Side-chain replacements in a minibinder against TEN1

The target was the telomere length regulation and capping protein TEN1 from Sordariomycetes.

Target sequence: MSRGPLPTQLCLLSDLLSKSPGAKVRFLGCVTSYSTVSAVLTLKHDFPQGSNVTALVDVSLLLETLKSAETSIGEWVNVIGYVTPAPSGTRTRGTSRNPQNVAIQALLLYSAGPLNVQRYETNFGAD

Starting binder: QELDFDLDDPDFDFDEFKEKLKKYFLKQYKKNKGSVMDGYKDVLKAYDKKEEEAENPENVEKVRNFIFDDGFEDFRKAAFKAKQ

Co-folded model of the target and the binder:
Amino acid sequence: MSRGPLPTQLCLLSDLLSKSPGAKVRFLGCVTSYSTVSAVLTLKHDFPQGSNVTALVDVSLLLETLKSAETSIGEWVNVIGYVTPAPSGTRTRGTSRNPQNVAIQALLLYSAGPLNVQRYETNFGAD
Amino acid sequence: QELDFDLDDPDFDFDEFKEKLKKYFLKQYKKNKGSVMDGYKDVLKAYDKKEEEAENPENVEKVRNFIFDDGFEDFRKAAFKAKQ
């Protein structure tokens, strides 16, 4: 008897630090940089304001379907993927404040389109 | 119209909803020149707007689990049949 993938957890980008490696997540972020050499997209979403969490999103599995607009700086995108471990930091606890990076292996990435970011944030505030 | 549903509807029918998503996917799949991924992305964009507006967490949870976990395979199978 096999189990399918874990249910996708909708969360704020700032909450990614609280997720265990292997968790399947869905989050919204704004592109701040993209490295074509490493196939890593850097996303931020400053909510709650003052959050200093960066998602390092590996898009290597998506290169054949990725659109140029989806990697443009300033673009808001949705990511579905897995939280991955910090391989180089396994001996050193990676829970330090600085850096506050979370590695994500992306399975799907798509533009937010006309999504209202403020409404999105309100929905999480109503916990 | 194709994705004309209300997550807050007390008469919300999950099976009917799944069929509406599949029909919308097939429309977007064809619009995108037979791209399963682009069709799926269009479904996700449309759903995200509806989820943003919804206040009933019960229906949102059922739909979320379907769309993001199981529904992609259903859409892929539908595209395969439509290609034949």

All structures and effects on binding described here were computed, not measured.

Mutant 1. Histidine in place of the binder's Glu52, with tyrosine in place of Phe68, was predicted to leave it about as potent as the starting design, which remained the current lead. His52 traded contacts with target Asn116 and Arg119 for packing on Tyr120. Tyr68 added a hydrogen bond to target Arg26, but binder Glu51 lost its salt bridge to that arginine, so gains and losses may have cancelled.

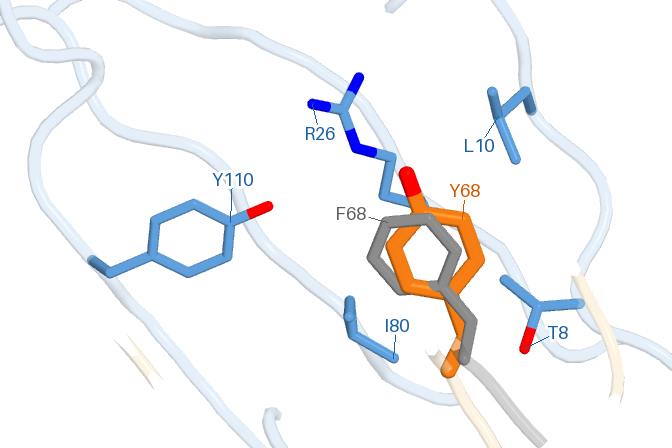
Tyrosine (orange) in place of Phe68 (gray), with target Leu10, Arg26 and Ile80 (blue). In every panel, a dashed line is a polar contact in that particular model; the discussion ignores those that don't recur across predictions.

Mutant 2. With leucine in place of Glu52, the binder was expected to outbind the current lead, and it took over. Glutamate had hydrogen-bonded to the backbone of target Asn116. Leucine instead packed against target Leu115 and Tyr120, while its backbone hydrogen-bonded to Arg119 and Asn123. That greasy patch probably suited a hydrocarbon better than a carboxylate, which is costly to strip of water.

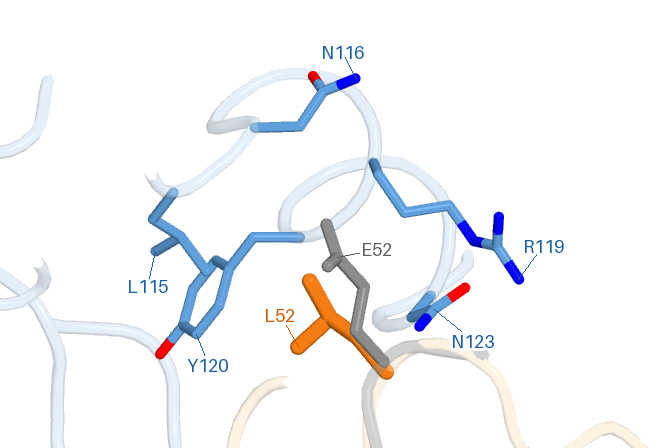
Leucine in place of Glu52, with target Leu115, Asn116, Arg119, Tyr120 and Asn123.

Mutant 3. By the model's reckoning, leucine in place of Asp69 made a far weaker binder than the current lead. The aspartate, in the binder's third helix, had formed a salt bridge with target Lys24. Leucine could not supply that charge, which may explain why no reliable binding arrangement emerged.

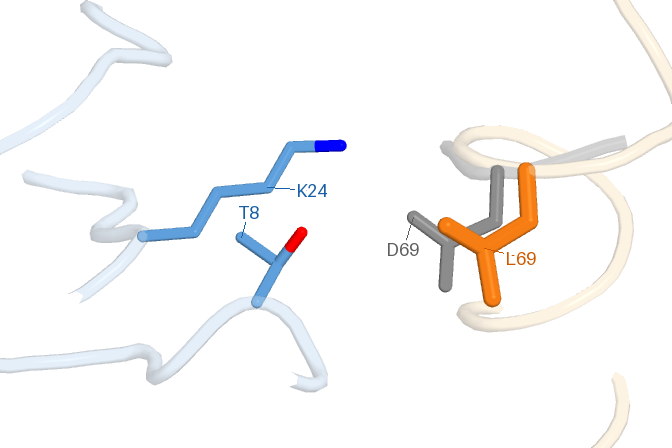
Leucine in place of Asp69, with target Thr8 and Lys24.

Mutant 4. Asparagine in place of Ser35, with phenylalanine in place of Tyr47, was predicted to render the binder less potent. Loop position 35 had no lasting target contact either way, and Phe47 lost the tyrosine's glancing touch on target Arg26. Binder Lys45 and Leu52 also lost contact with target Ser111 and a hydrogen bond to Asn123, respectively, suggesting an indirect effect.

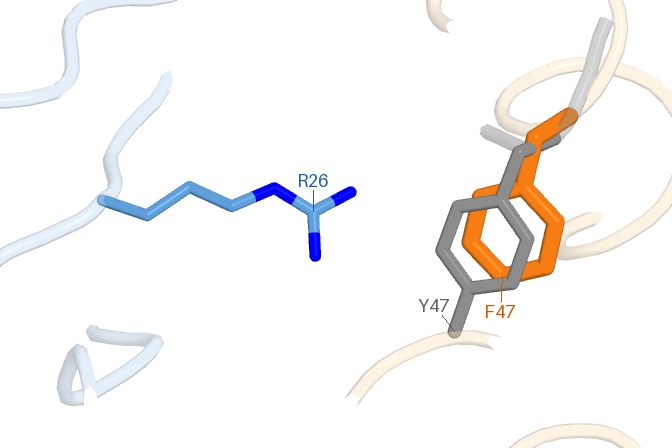
Phenylalanine in place of Tyr47, with target Arg26.

Mutant 5. With arginine in place of Lys41, the binder was expected to fall far behind the current lead. The lysine, in the second helix, had paired with target Glu70 and lain against Tyr110. Arginine kept the charge, yet the complex could not be modelled with confidence. Perhaps its broad, flat tip did not fit where the slimmer lysine had.

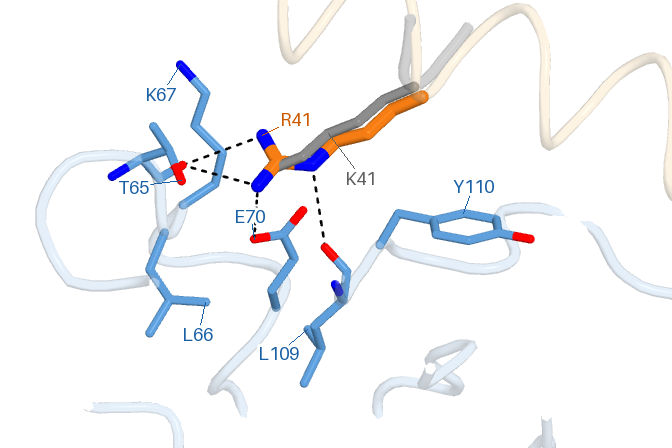
Arginine in place of Lys41, with target Glu70, Leu109 and Tyr110.

Mutant 6. Glutamate in place of Lys49, with alanine in place of Arg64, gave a stronger binder in the model and became the current lead. Position 49 made no stable contact before or after. Arg64 had packed on target Leu10 but sat near the likewise positive Arg26, and alanine touched neither. Relief of that repulsion was a plausible cause, though neither replacement was tried alone.

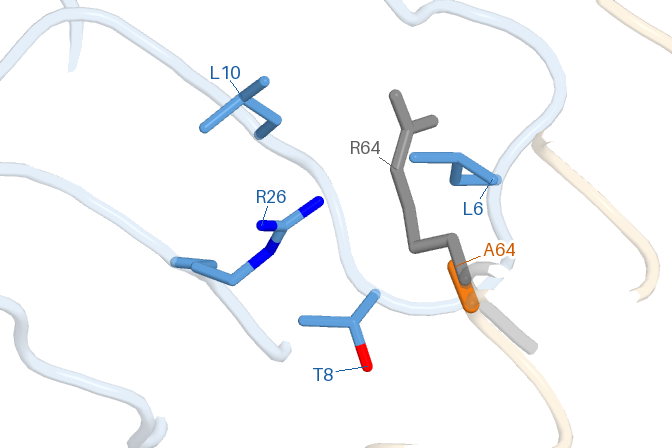
Alanine in place of Arg64, with target Leu10 and Arg26.

Mutant 7. Methionine in place of Glu51 was predicted to make the binder far less potent than the current lead. The glutamate had formed a salt bridge with target Arg26, and the mutant found no convincing way to dock. Methionine had the reach but no charge, suggesting that the arginine needed an acidic partner here.

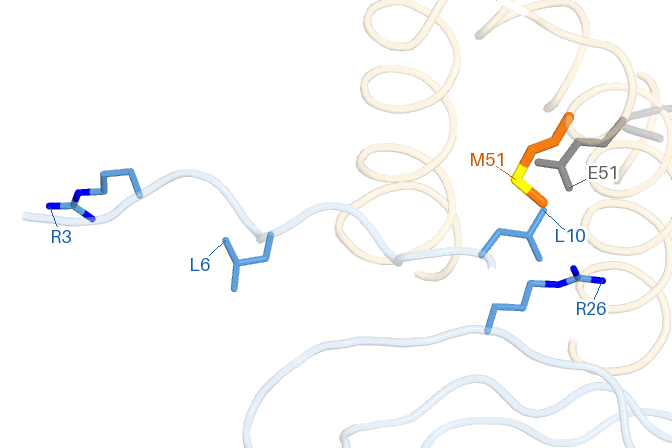
Methionine in place of Glu51, with target Leu10 and Arg26.

Mutant 8. With asparagine in place of Met37, serine in place of Asp42 and isoleucine in place of both Leu44 and Phe68, the binder was expected to underperform the current lead. Asn37 packed on target Thr65, which methionine had only brushed, and position 42 stayed clear of the target. Ile44 kept target Leu108 and Tyr110, while Ile68 kept Arg26 and Ile80 and added Thr8. These contacts did not explain the decline.

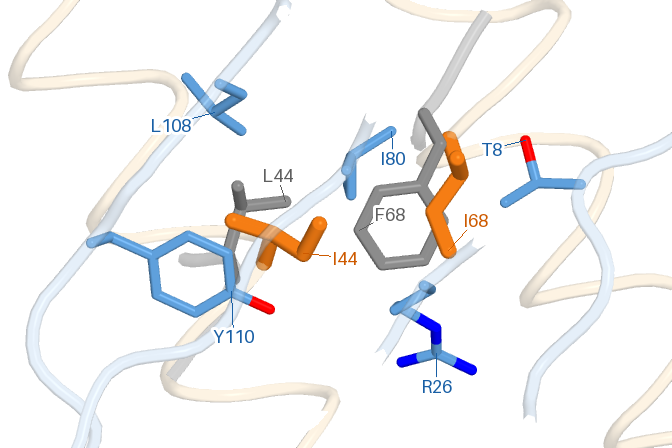
Isoleucines in place of Phe68 and Leu44, with target Arg26, Ile80, Leu108 and Tyr110.

Mutant 9. By the model's reckoning, isoleucine in place of Met37 made a stronger binder, and it became the current lead. Methionine had grazed target Thr65 and Leu108, whereas isoleucine settled against Thr65, although binder Leu44 lost its packing on Leu108. The stiffer, branched hydrocarbon may have fitted the threonine more snugly.

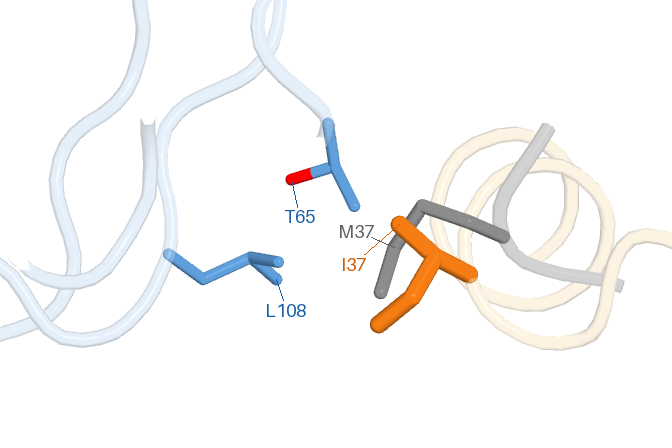
Isoleucine in place of Met37, with target Thr65 and Leu108.

Mutant 10. Serine in place of Leu44, asparagine in place of Leu52 and leucine in place of both Glu53 and Phe68 were together predicted to cut potency sharply. No dependable complex emerged. The two original leucines had covered target Tyr110 and the Leu115/Tyr120 patch, Glu53 had paired with target Arg119, and Phe68 had rested on Arg26 and Ile80. Lost nonpolar surface, lost charge or both could have been responsible.

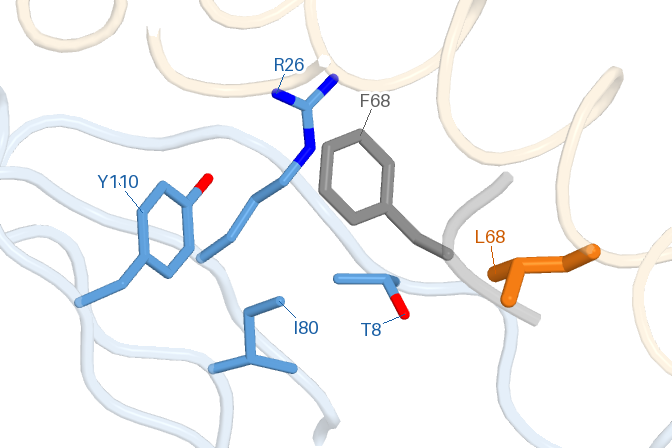
Leucine in place of Phe68, with target Arg26 and Ile80.

Mutant 11. With phenylalanine in place of Tyr40, valine in place of Glu49, leucine in place of Phe68 and asparagine in place of Asp70, the binder was expected to trail the current lead badly. Its placement became uncertain. Tyr40 had packed on target Leu108, Glu49 had skimmed Pro114, and Asp70 had paired with Arg3. Leu68 recurred from mutant 10, raising the unproven possibility that target Arg26 preferred an aromatic face.

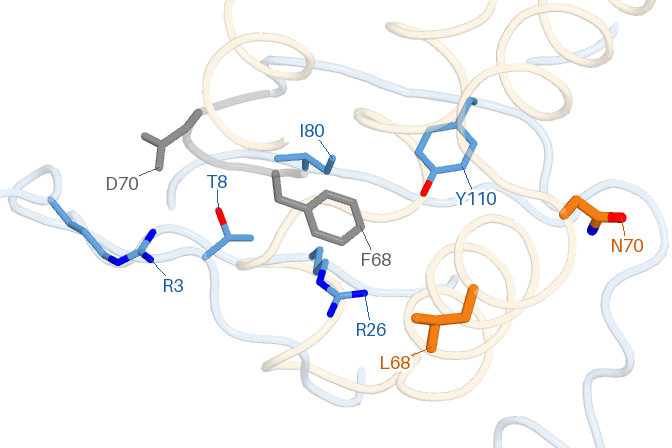
Leucine in place of Phe68 and asparagine in place of Asp70, with target Arg3, Arg26 and Ile80.

Mutant 12. The model rated threonine in place of Glu53, with glutamate in place of Asp70, far weaker than the current lead. Their salt bridges to target Arg119 and Arg3 vanished, even though position 70 stayed acidic. The binder also shifted, parting its Asp48 from target Asn78 and its Glu51 from Arg26, so the outlying ion pairs may have helped hold it in register.

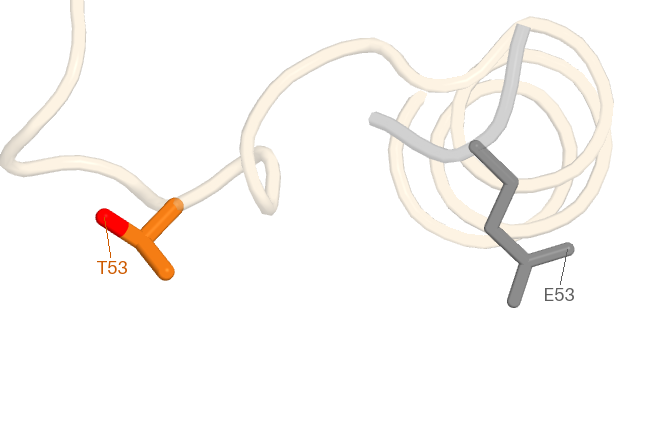
Threonine in place of Glu53, with no target residue near enough to draw.

Mutant 13. Lysine in place of Leu44, with phenylalanine in place of Lys45, was predicted to render the binder far less potent. Both original residues had lain against target Tyr110, with Lys45 also reaching Ser111, and the mutant had no trustworthy bound structure. A charge at the nonpolar position, or a rigid ring next door, may have spoiled that fit.

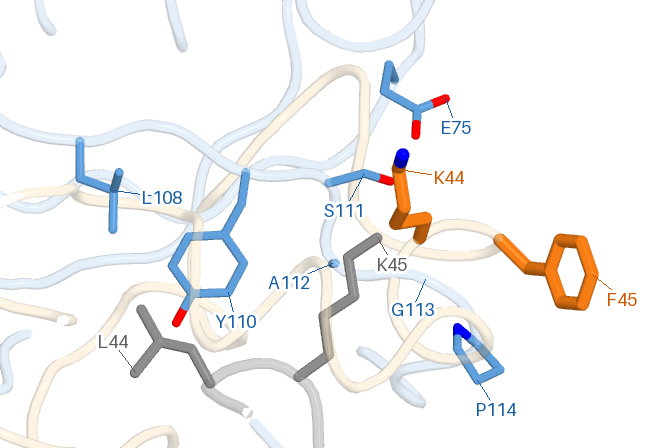
Lysine in place of Leu44 and phenylalanine in place of Lys45, with target Leu108, Tyr110 and Ser111.

Mutant 14. With glutamine in place of Lys45, the binder was expected to lag far behind the current lead. Glutamine gave up the lysine's packing on target Tyr110, hydrogen-bonded to the Ser111 backbone and touched Ala112, and the binder moved on the target. In this sequence, the new bond apparently did not compensate.

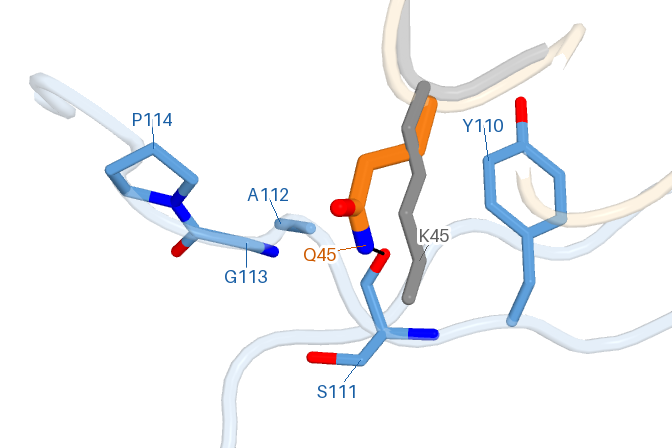
Glutamine in place of Lys45, with target Tyr110, Ser111 and Ala112.

Mutant 15. By the model's reckoning, isoleucine in place of Asp48, with leucine in place of Asp69, made a far weaker binder with no well-defined position. Asp48 had hydrogen-bonded to target Asn78 and Tyr110, and Asp69 had engaged Thr8 and Lys24. Hydrocarbons could make none of those polar bonds, but Leu69 alone had already been as damaging, leaving the cost of Ile48 unknown.

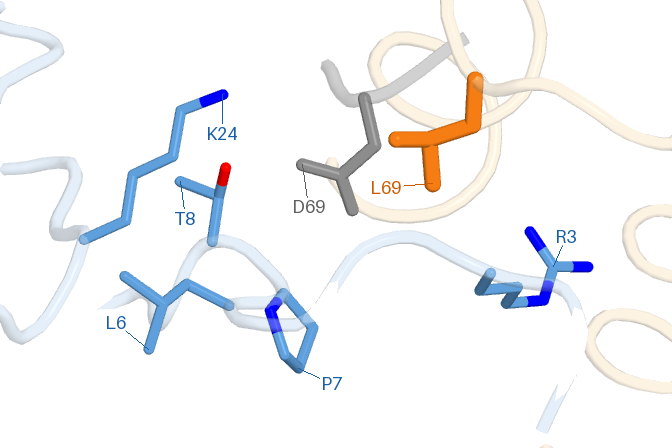
Leucine in place of Asp69, with target Pro7, Thr8 and Lys24.

Mutant 16. Phenylalanine in place of both Leu44 and Glu53, tryptophan in place of Asn65 and leucine in place of Asp69 were predicted to lower potency steeply. The model could not place this mutant reliably. Large rings replaced residues that had packed on target Tyr110, paired with Arg119 and brushed Pro7, but losing Asp69's bonds to Thr8 and Lys24 could again have been enough.

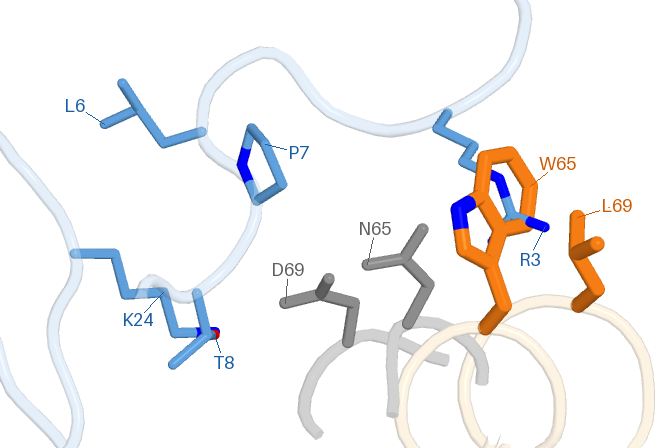
Leucine in place of Asp69 and tryptophan in place of Asn65, with target Pro7, Thr8 and Lys24.

Mutant 17. With glutamine in place of Lys45, lysine in place of Glu58, alanine in place of Val63 and leucine in place of Ile67, the binder was expected to outbind the current lead, and it took over. Gln45 again exchanged packing on target Tyr110 for a hydrogen bond to the Ser111 backbone. The other three positions, all in the third helix, had no persistent target contact before or after. Since Gln45 alone had fared poorly, they may have adjusted how the helices sat together, though the contacts did not show how.

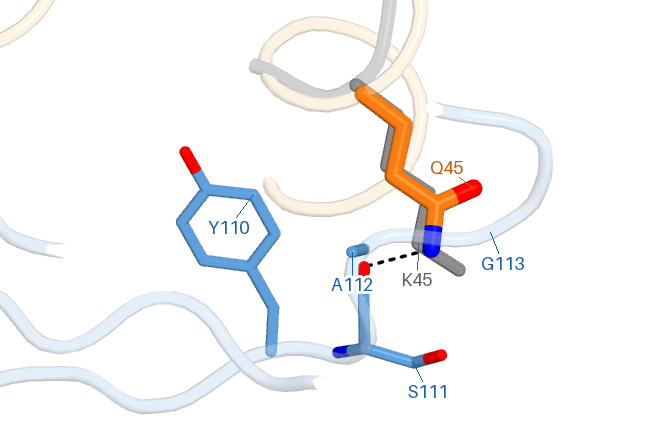
Glutamine in place of Lys45, with target Tyr110 and Ser111.

Mutant 17 was the best design overall, predicted with a confident interface to bind far better than the start. It carried Ile37, Gln45, Glu49, Leu52, Lys58, Ala63, Ala64 and Leu67.

Final binder: QELDFDLDDPDFDFDEFKEKLKKYFLKQYKKNKGSVIDGYKDVLQAYDEKELEAENPKNVEKAANFLFDDGFEDFRKAAFKAKQ

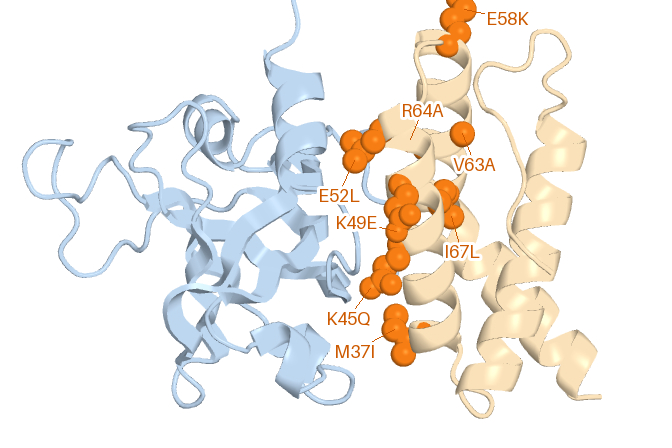
The final complex, with the target pale blue, the binder pale orange and the replaced side chains as orange spheres.

Against TEN1, the predictions favored nonpolar packing framed by specific charge pairs. Binder position 37 did best with isoleucine against target Thr65, and position 52 with leucine against Leu115 and Tyr120. Binder Tyr40, Leu44 and Phe68 covered target Leu108, Tyr110 and the Arg26/Ile80 surface, respectively, though none was varied alone.

The clearest charge preferences were lysine at binder position 41 for target Glu70, glutamate at 51 for Arg26, and aspartate at 69 for Lys24 and Thr8. Binder Asp38 also paired with target Lys67, and Asp48 tied together Arg26, Asn78 and Tyr110. The predictions argued against nonpolar residues at 51 or 69, arginine at 41 and, more tentatively, a positive charge at 64 or changes to Glu53 and Asp70. They favored glutamine at 45 only alongside the accompanying third-helix replacements.